The target is a MoaD/ThiS family protein from Thermogladius calderae, or possibly one domain of it: MRVRVFFVGEAASIFGRRFVDVEFDEEEVELRRLVEKLREFESYRRLEERLNLVWFLVGDLQAAPTTRLRDGDVVTVMPPLYEGG

The starting design was a 94-residue minibinder: QRDDARGRYRFVQIPRVRDGDRVYEQENVQPTEMTLARARRAARRARALLRRLAALAGLPPSSVEPVDGPDVVAGVALFRPDGRPSWLLAIVRV

In silico complex, binder last:
């Protein structure tokens, strides 16, 4: 299965790309598996270091670590809507 | 006003979360108080980010609308076609 991961706002600026495609052998995986794959990118690790919290969404709904992803799902990584001081 | 300079506002957001067959709202309240100027800036930034999300989710730009409420000085939500918000954000006077 394959999912496209988009980065928006400061997440896009830090990551340096608008999206990446991530493939898995399984037909369905949990979001936490996607996060593990994203951590293989240095730019994603840099993103996590610079932002205290990022939001993962599948479509327009927030995803939990146990949210299941299927082929063709569109995942969005958003920076915090509130930036502290 | 002087109250605005001292921080009298808090950021509240209520995303809807999909986890399997469950869809629920999860209220998140930023504990740090902010000034009105920071509150309005945060609302503008949130609106821009929600409009980008709407586009990626295949929703029209009109899905992102301002919202009102008791003690709400600035609010915005991303609305689903059924009229319910998928993500509501409000700056509230404390």
């Amino acid at each position: 299965m394959r999912v496209r991961v988009f980065f928006v706002g400061e997440a896009a600026s830090i990551f340096g790309r608008r999206f990446v495609d991530v493939e898995f052998d399984e037909e369905e995986v949990e979001l936490r598996r996607l996060v593990e794959k994203l951590r293989e990118f240095e730019s994603y690790r840099r993103l996590e270091e610079r932002l205290n919290l990022v939001w993962f969404l599948v479509g327009d709904l927030q995803a939990a670590p146990t949210t299941r992803l299927r082929d063709g799902d569109v995942v969005t990584v958003m920076p915090p809507l509130y930036e502290g001081g | 006003q002087r109250d605005d300079a001292r921080g009298r506002y808090r950021f509240v957001q209520i995303p809807r979360v999909r986890d399997g067959d469950r869809v629920y709202e999860q209220e998140n309240v930023q504990p740090t108080e902010m000034t009105l100027a920071r509150a309005r800036r945060a609302a503008r930034r949130a609106r821009a980010l929600l409009r980008r999300l709407a586009a990626l989710a295949g929703l029209p730009p009109s899905s992102v609308e301002p919202v009102d409420g008791p003690d709400v000085v600035a609010g915005v939500a991303l609305f689903r076609p059924d009229g319910r918000p998928s993500w509501l954000l409000a700056i509230v006077r404390v």

The site ran across the target's strands, including the nonpolar side chains of F6, V8, W55, L57 and M78, and onto the loops bearing D60, L81 and Y82. The binder's first strand made backbone hydrogen bonds with target Q62, while its first helix lay across the nonpolar patch. Every structure and outcome here is a computer's prediction, and none was measured at the bench. Swaps always refer to binder residues.

## Variant 1: D19→Q and R45→Y

This pair left predicted binding about the same. On the first strand, Q19 kept aspartate's hydrogen bond to target T66. In the helix, R45 had formed salt bridges with target E10 and E83 and hydrogen bonds to the backbone of P80 and L81. Tyrosine instead rested against L81, Y82 and E83, perhaps a fair trade. The starting design remained the running best.

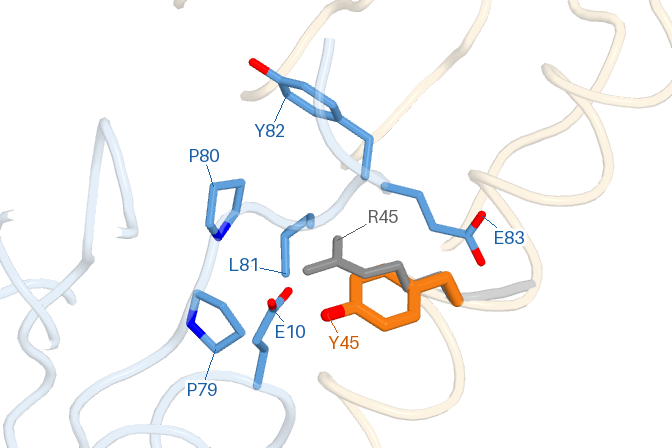
R45→Y near target E10, L81, Y82 and E83, with the old side chain gray, the new one orange and the target blue. Only one of the repeated predictions is pictured each time, with dashes for its possible hydrogen bonds; a bond that most other predictions lack is treated as absent in the text.

## Variant 2: F11→H and R80→L

The variant was predicted to bind far more weakly, and could not be placed reliably on the target. F11, on the first strand, had touched target L81 and Y82, while the binder's loop residue R80 had formed a salt bridge with target D60. Histidine is more polar than phenylalanine and leucine cannot hydrogen-bond to a carboxylate, so either swap could have been responsible.

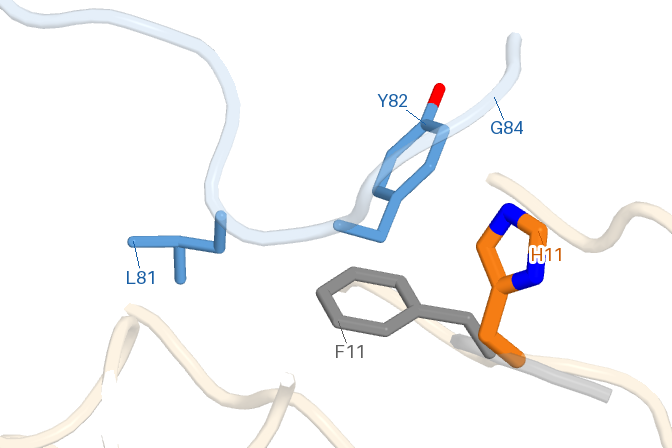
F11→H beside target L81, Y82 and G84.

## Variant 3: A57→Q

Predicted binding was much weaker, with no dependable bound structure. The binder's A57 sat late in the helix, against target G59 and D60. A longer side chain may have lacked room in these surroundings.

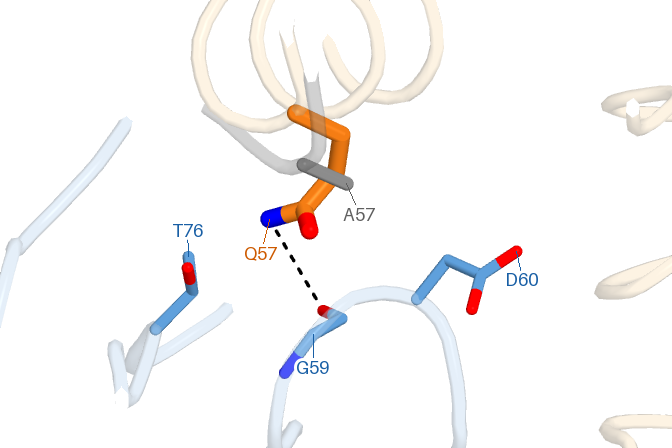
A57→Q near target G59, D60 and T76.

## Variant 4: Q13→L and V17→L

These first-strand swaps were predicted to weaken binding. L13 kept the contact with target W55 and added L81 and Y82, while L17 added target A63 to Q62. Elsewhere, the binder's L49 and L53 lost touch with target M78. That loss may have outweighed the gains.

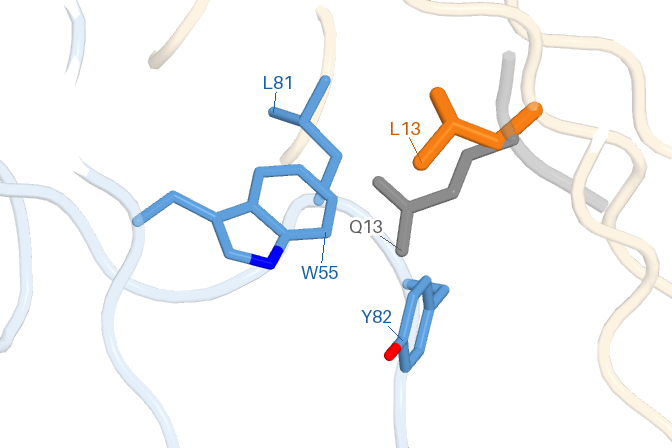
Q13→L with target W55, L81 and Y82.

## Variant 5: Q30→V and A57→Y

Here the prediction was for far weaker binding, and the binder's position became uncertain. Its loop residue Q30 had leaned on target Y82. Valine might have spoiled that contact, or the bulky tyrosine might have crowded target G59 and D60, where alanine had fitted.

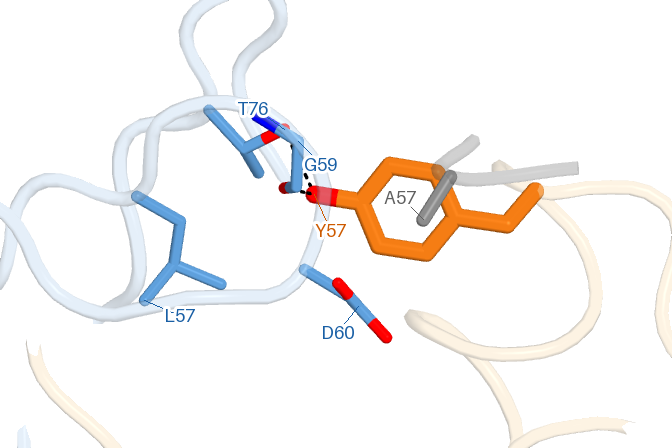
A57→Y near target L57, G59, D60 and T76.

## Variant 6: R38→Q and R45→M

Predicted binding hardly changed, so the starting design stayed. In the helix, R38 had only grazed the target's tail from Y82 onward. Neither new side chain held a lasting contact, which suggests that R45's salt bridges were dispensable, however useful they looked.

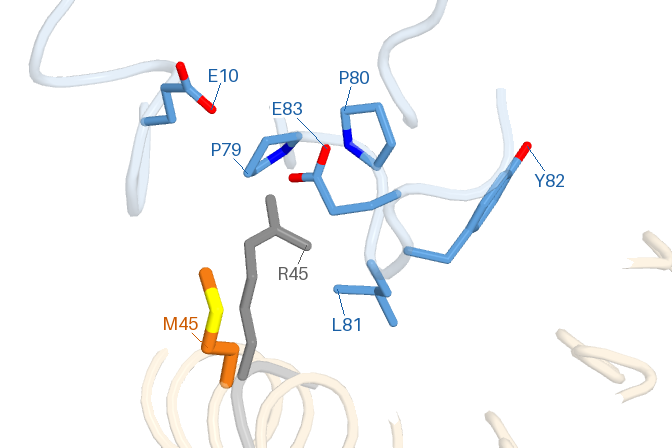
R45→M near target E10 and the P79 to E83 stretch.

## Variant 7: D19→E and R80→Y

This variant was expected to bind much more weakly and yielded no trustworthy complex. Glutamate lengthened the side chain that had hydrogen-bonded to target T66, and tyrosine removed the positive charge beside target D60. Since position 19 had accepted the similarly sized glutamine, tyrosine seems the likelier cause, though it was not tested alone.

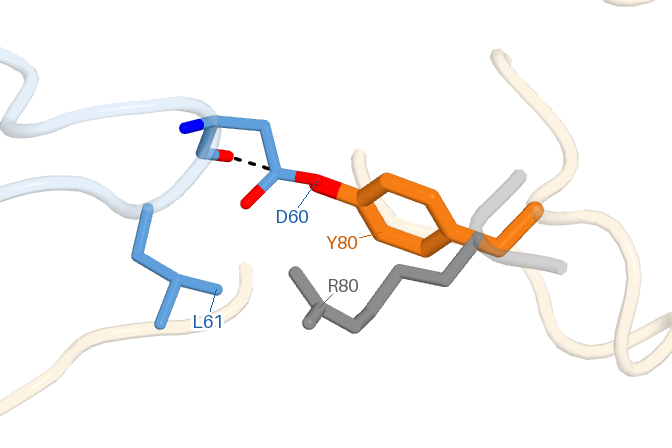
R80→Y beside target D60 and L61.

## Variant 8: R45→T and R52→L

Together, these helix swaps were predicted to bind more weakly. T45 kept none of arginine's contacts. The binder's R52 had lain against target V8, close to the like charge of target R18. Leucine removed that charge but only brushed V8. Lost packing may have mattered, and threonine is also a poor helix former.

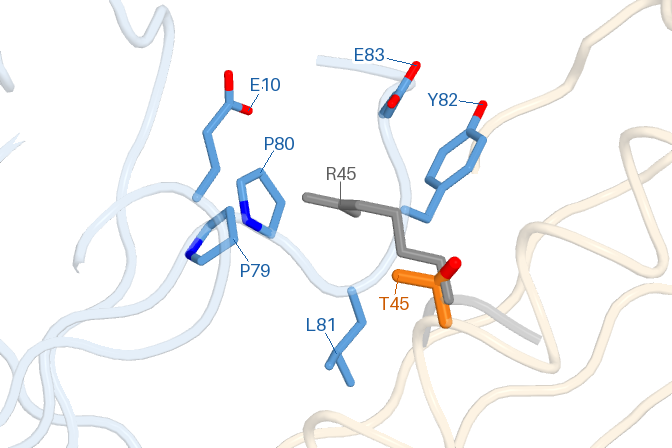
R45→T near target E10, P80, L81 and E83.

## Variant 9: R52→D and L53→N

Weaker binding was predicted. D52 kept the contact with target V8 and removed the apparent repulsion. In the helix, L53 had covered target L57, T76 and M78; asparagine retained only M78 and hydrogen-bonded to the backbone of target G59. A polar group on this largely nonpolar patch may have cost more than the bond repaid.

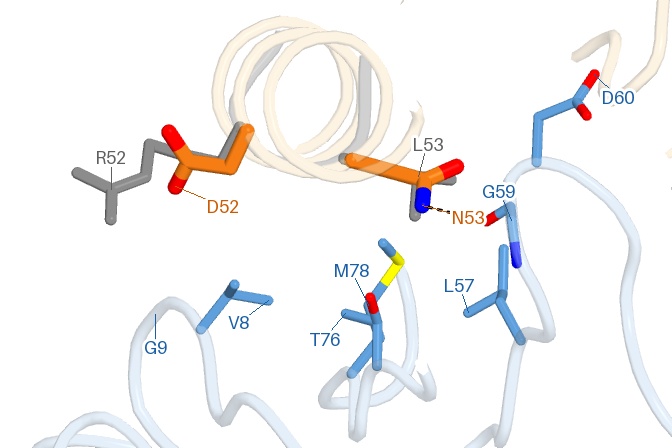
L53→N and R52→D with target V8, L57, G59, T76 and M78.

## Variant 10: R18→K and R52→F

The pair was predicted to bind far more weakly. On the binder's first strand, K18 preserved the backbone hydrogen bonds to target Q62 and T67, and in the helix F52 reached target F6 as well as V8. Some contacts vanished elsewhere, including binder F11's with target L81, but these changes do not explain so large a drop.

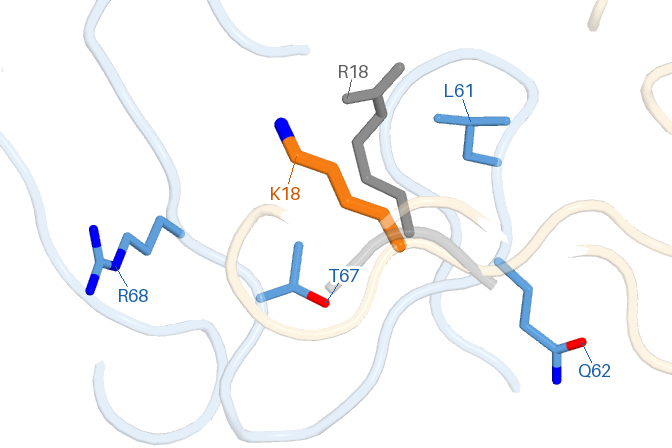
R18→K beside target L61, Q62, T67 and R68.

## Variant 11: R45→S and L49→K

Predicted binding weakened sharply. S45 no longer engaged the target. The helix residue L49 had nestled among target M78, P79 and L81, and lysine lost P79 while bringing a charge to that nonpolar surface. As other losses of R45 had been tolerated, lysine is the stronger suspect. Binder S86 also lost its hydrogen bond to the backbone of target D60.

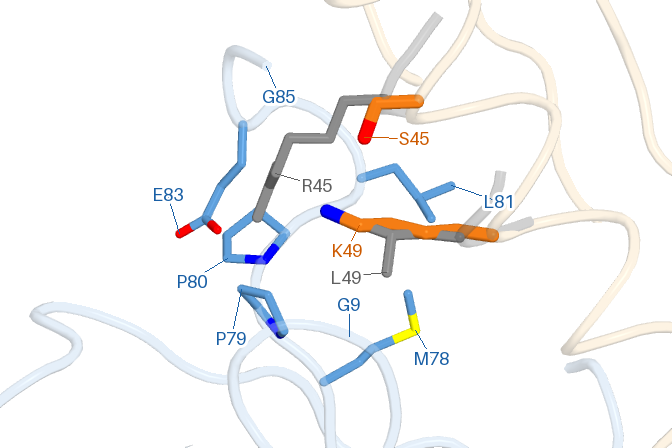
L49→K and R45→S near target M78, P79, P80, L81 and E83.

## Variant 12: S86→I

With this single swap, the binder was predicted to bind much more weakly, and its placement was unreliable. S86, on the fifth strand, had hydrogen-bonded to both the backbone and the side chain of target D60. Isoleucine has no hydroxyl and is bulkier, so it probably suited this polar spot poorly.

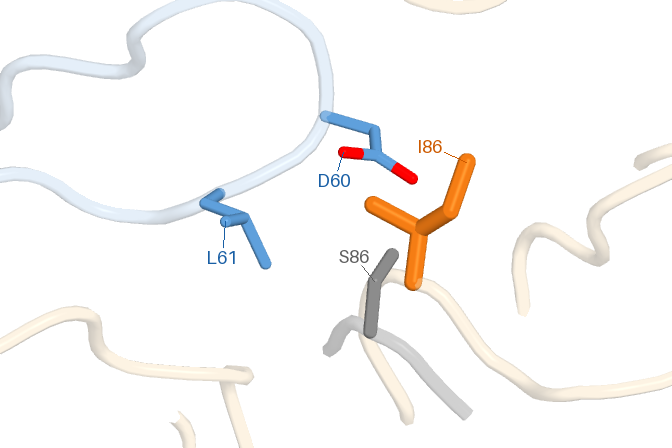
S86→I beside target D60 and L61.

## Variant 13: Q26→D and L53→K

Far weaker binding was expected, and no convincing complex emerged. Q26, on the second strand, had made no lasting contact with the target. Lysine at 53 could have buried a charge against target L57 and M78, although an indirect effect of D26 cannot be excluded.

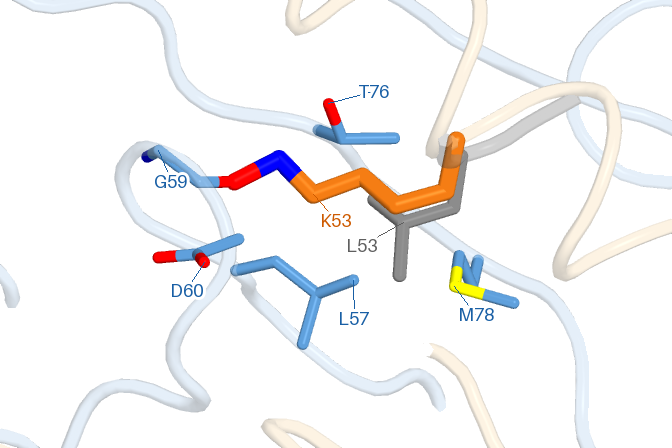
L53→K near target L57, T76 and M78.

## Variant 14: L56→Q

The swap was predicted to weaken binding greatly, leaving the docking in doubt. In the helix, L56 had rested on target F6 and T76. Glutamine is similar in size but polar, which points to a need for nonpolar contact there.

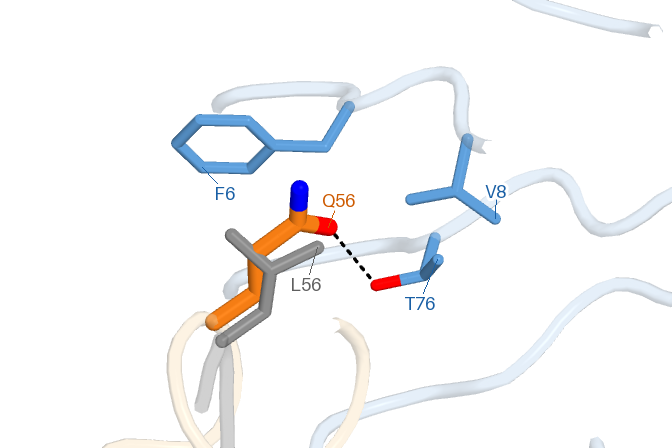
L56→Q with target F6, V8 and T76.

## Variant 15: L53→A and L89→M

This variant was predicted to bind more tightly and became the running best. A53 only skimmed target L57 and M78, and M89, on the fifth strand, touched target L81 more lightly than leucine had. Meanwhile binder R16 gained contact with target L61, and binder A46 with target L81. Alanine may have let the helix settle without adding polarity, but the credit cannot be divided between the swaps.

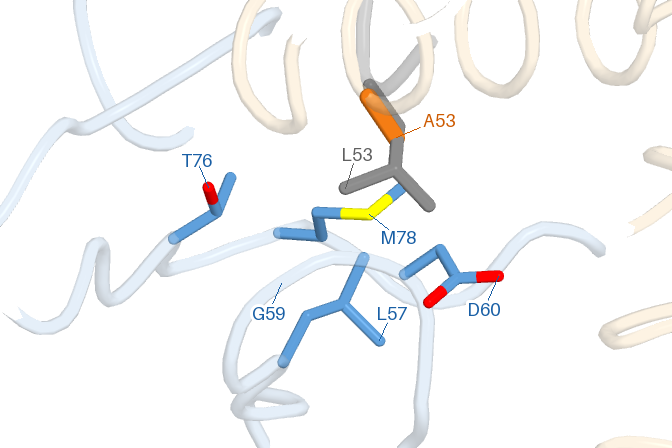
L53→A near target L57, T76 and M78.

## Variant 16: R80→S

Added to the new running best, serine gave tighter predicted binding and was carried forward. Arginine had touched target D60 and L61 and formed a salt bridge with D60; serine simply hydrogen-bonded to D60. A compact polar partner seems to suit this aspartate, which would also fit the poor showing of the variants with leucine or tyrosine here.

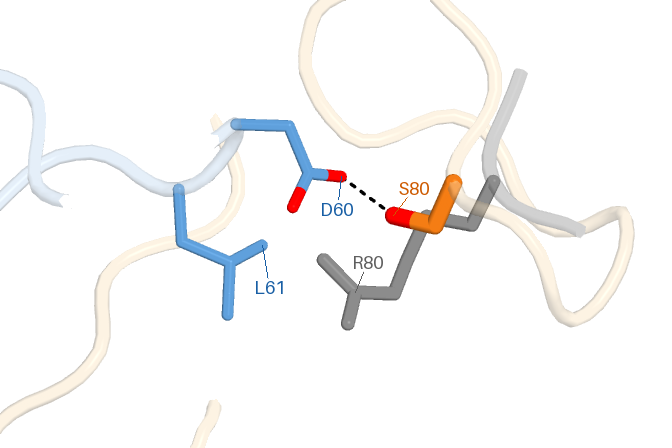
R80→S beside target D60 and L61.

## Variant 17: R38→N

Binding was predicted to be essentially unchanged, and the swap was not kept. R38 had made only glancing contact with target Y82, and asparagine made none that persisted. As with glutamine earlier, there was apparently little to lose.

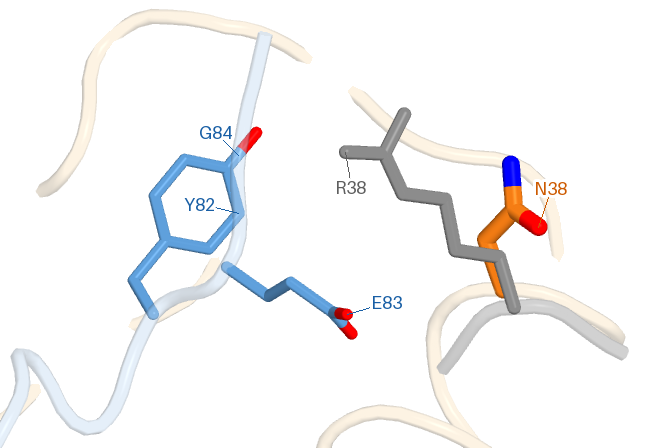
R38→N near target Y82, E83 and G84.

## Variant 18: P15→N and A57→Q

The prediction was for tighter binding, and both swaps joined the running best. On the first strand, N15 added a hydrogen bond to target Q62, which proline had merely touched. Where alanine had met only target G59, the binder's Q57 lay along target L57, V58, G59 and V74. It hydrogen-bonded to T76 and to the backbone of L57, G59 and V74.

The same glutamine had been very damaging to predicted binding in variant 3. Shrinking position 53, one helical turn away, may have made room for it, though N15, S80 and M89 also distinguished this design.

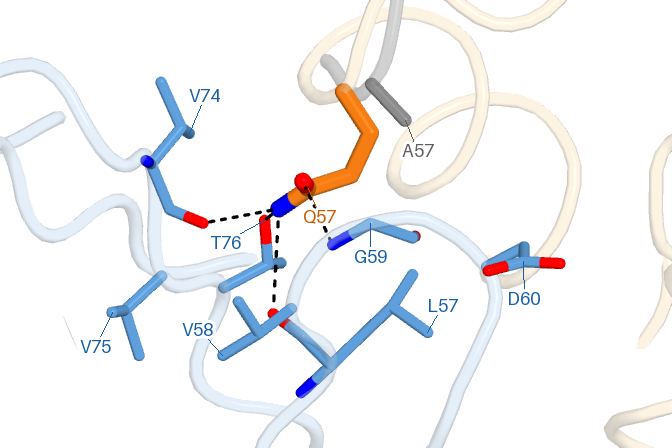
A57→Q among target L57, V58, G59, V74 and T76.

## Variant 19: V17→E and L59→A

These swaps were predicted to bind more weakly than the running best and were dropped. On the first strand, E17 kept valine's contacts with target Q62 and A64, added A63 and hydrogen-bonded to Q62. In the loop after the helix, A59 lost leucine's contact with target D60, and binder L50 parted from target L81. Those losses, or glutamate's lower preference for strands, may have outweighed the new bond.

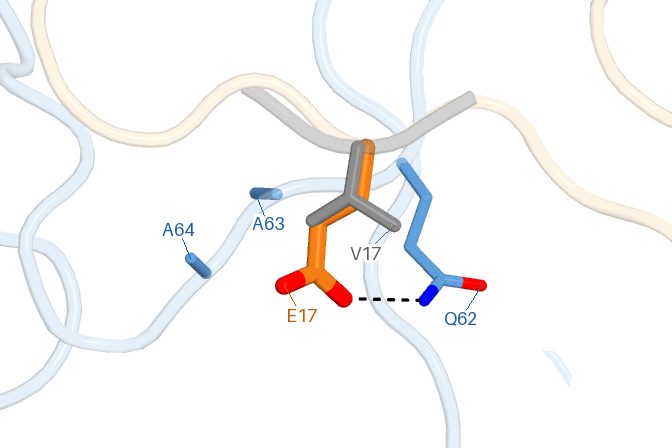
V17→E beside target Q62, A63 and A64.

## The final design

The overall best was variant 18, carrying P15→N, L53→A, A57→Q, R80→S and L89→M. Its interface was modelled with confidence, and it was predicted to bind far more tightly than the starting design.

Its sequence was: QRDDARGRYRFVQINRVRDGDRVYEQENVQPTEMTLARARRAARRARALLRRAAALQGLPPSSVEPVDGPDVVAGVALFSPDGRPSWLMAIVRV

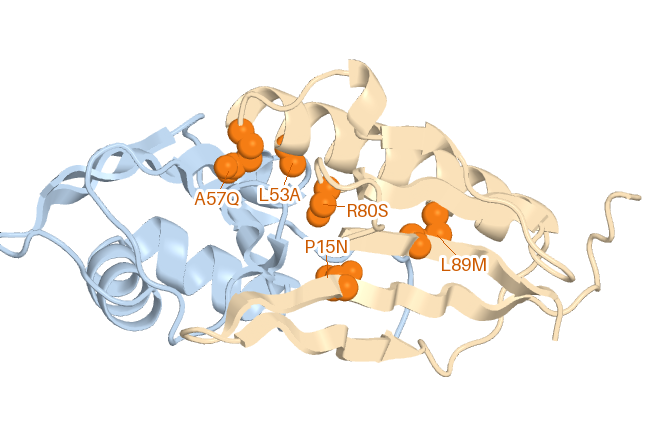
The final complex, with the target pale blue, the binder pale orange and the side chains that differ from the start as orange spheres.

## What this target wants

The predictions favor a nonpolar helix face over target F6, V8, M78 and L81, with leucine at binder positions 49 and 56 and alanine at 53. Polar or charged replacements at these positions fared poorly, though only L56→Q was tested alone. Binder F11 and W87 supplied aromatic contacts around target L81, and positions 16 and 18 held the first strand to target Q62 through backbone hydrogen bonds.

Around target D60, the predictions favor small hydrogen-bonding side chains, namely serine at binder positions 80 and 86, and argue against bulky nonpolar ones. Glutamine at binder position 57 reached the target's backbone and T76, but was favored only in a design that also had A53, S80, M89 and N15, the last bonding to target Q62.

Binder positions 19, 38 and 45 tolerated some changes. Every variant that replaced R52 was predicted to bind more weakly, despite the nearby target R18, although each carried a second swap. Extra contacts or tidier charges alone were no guarantee of tighter predicted binding.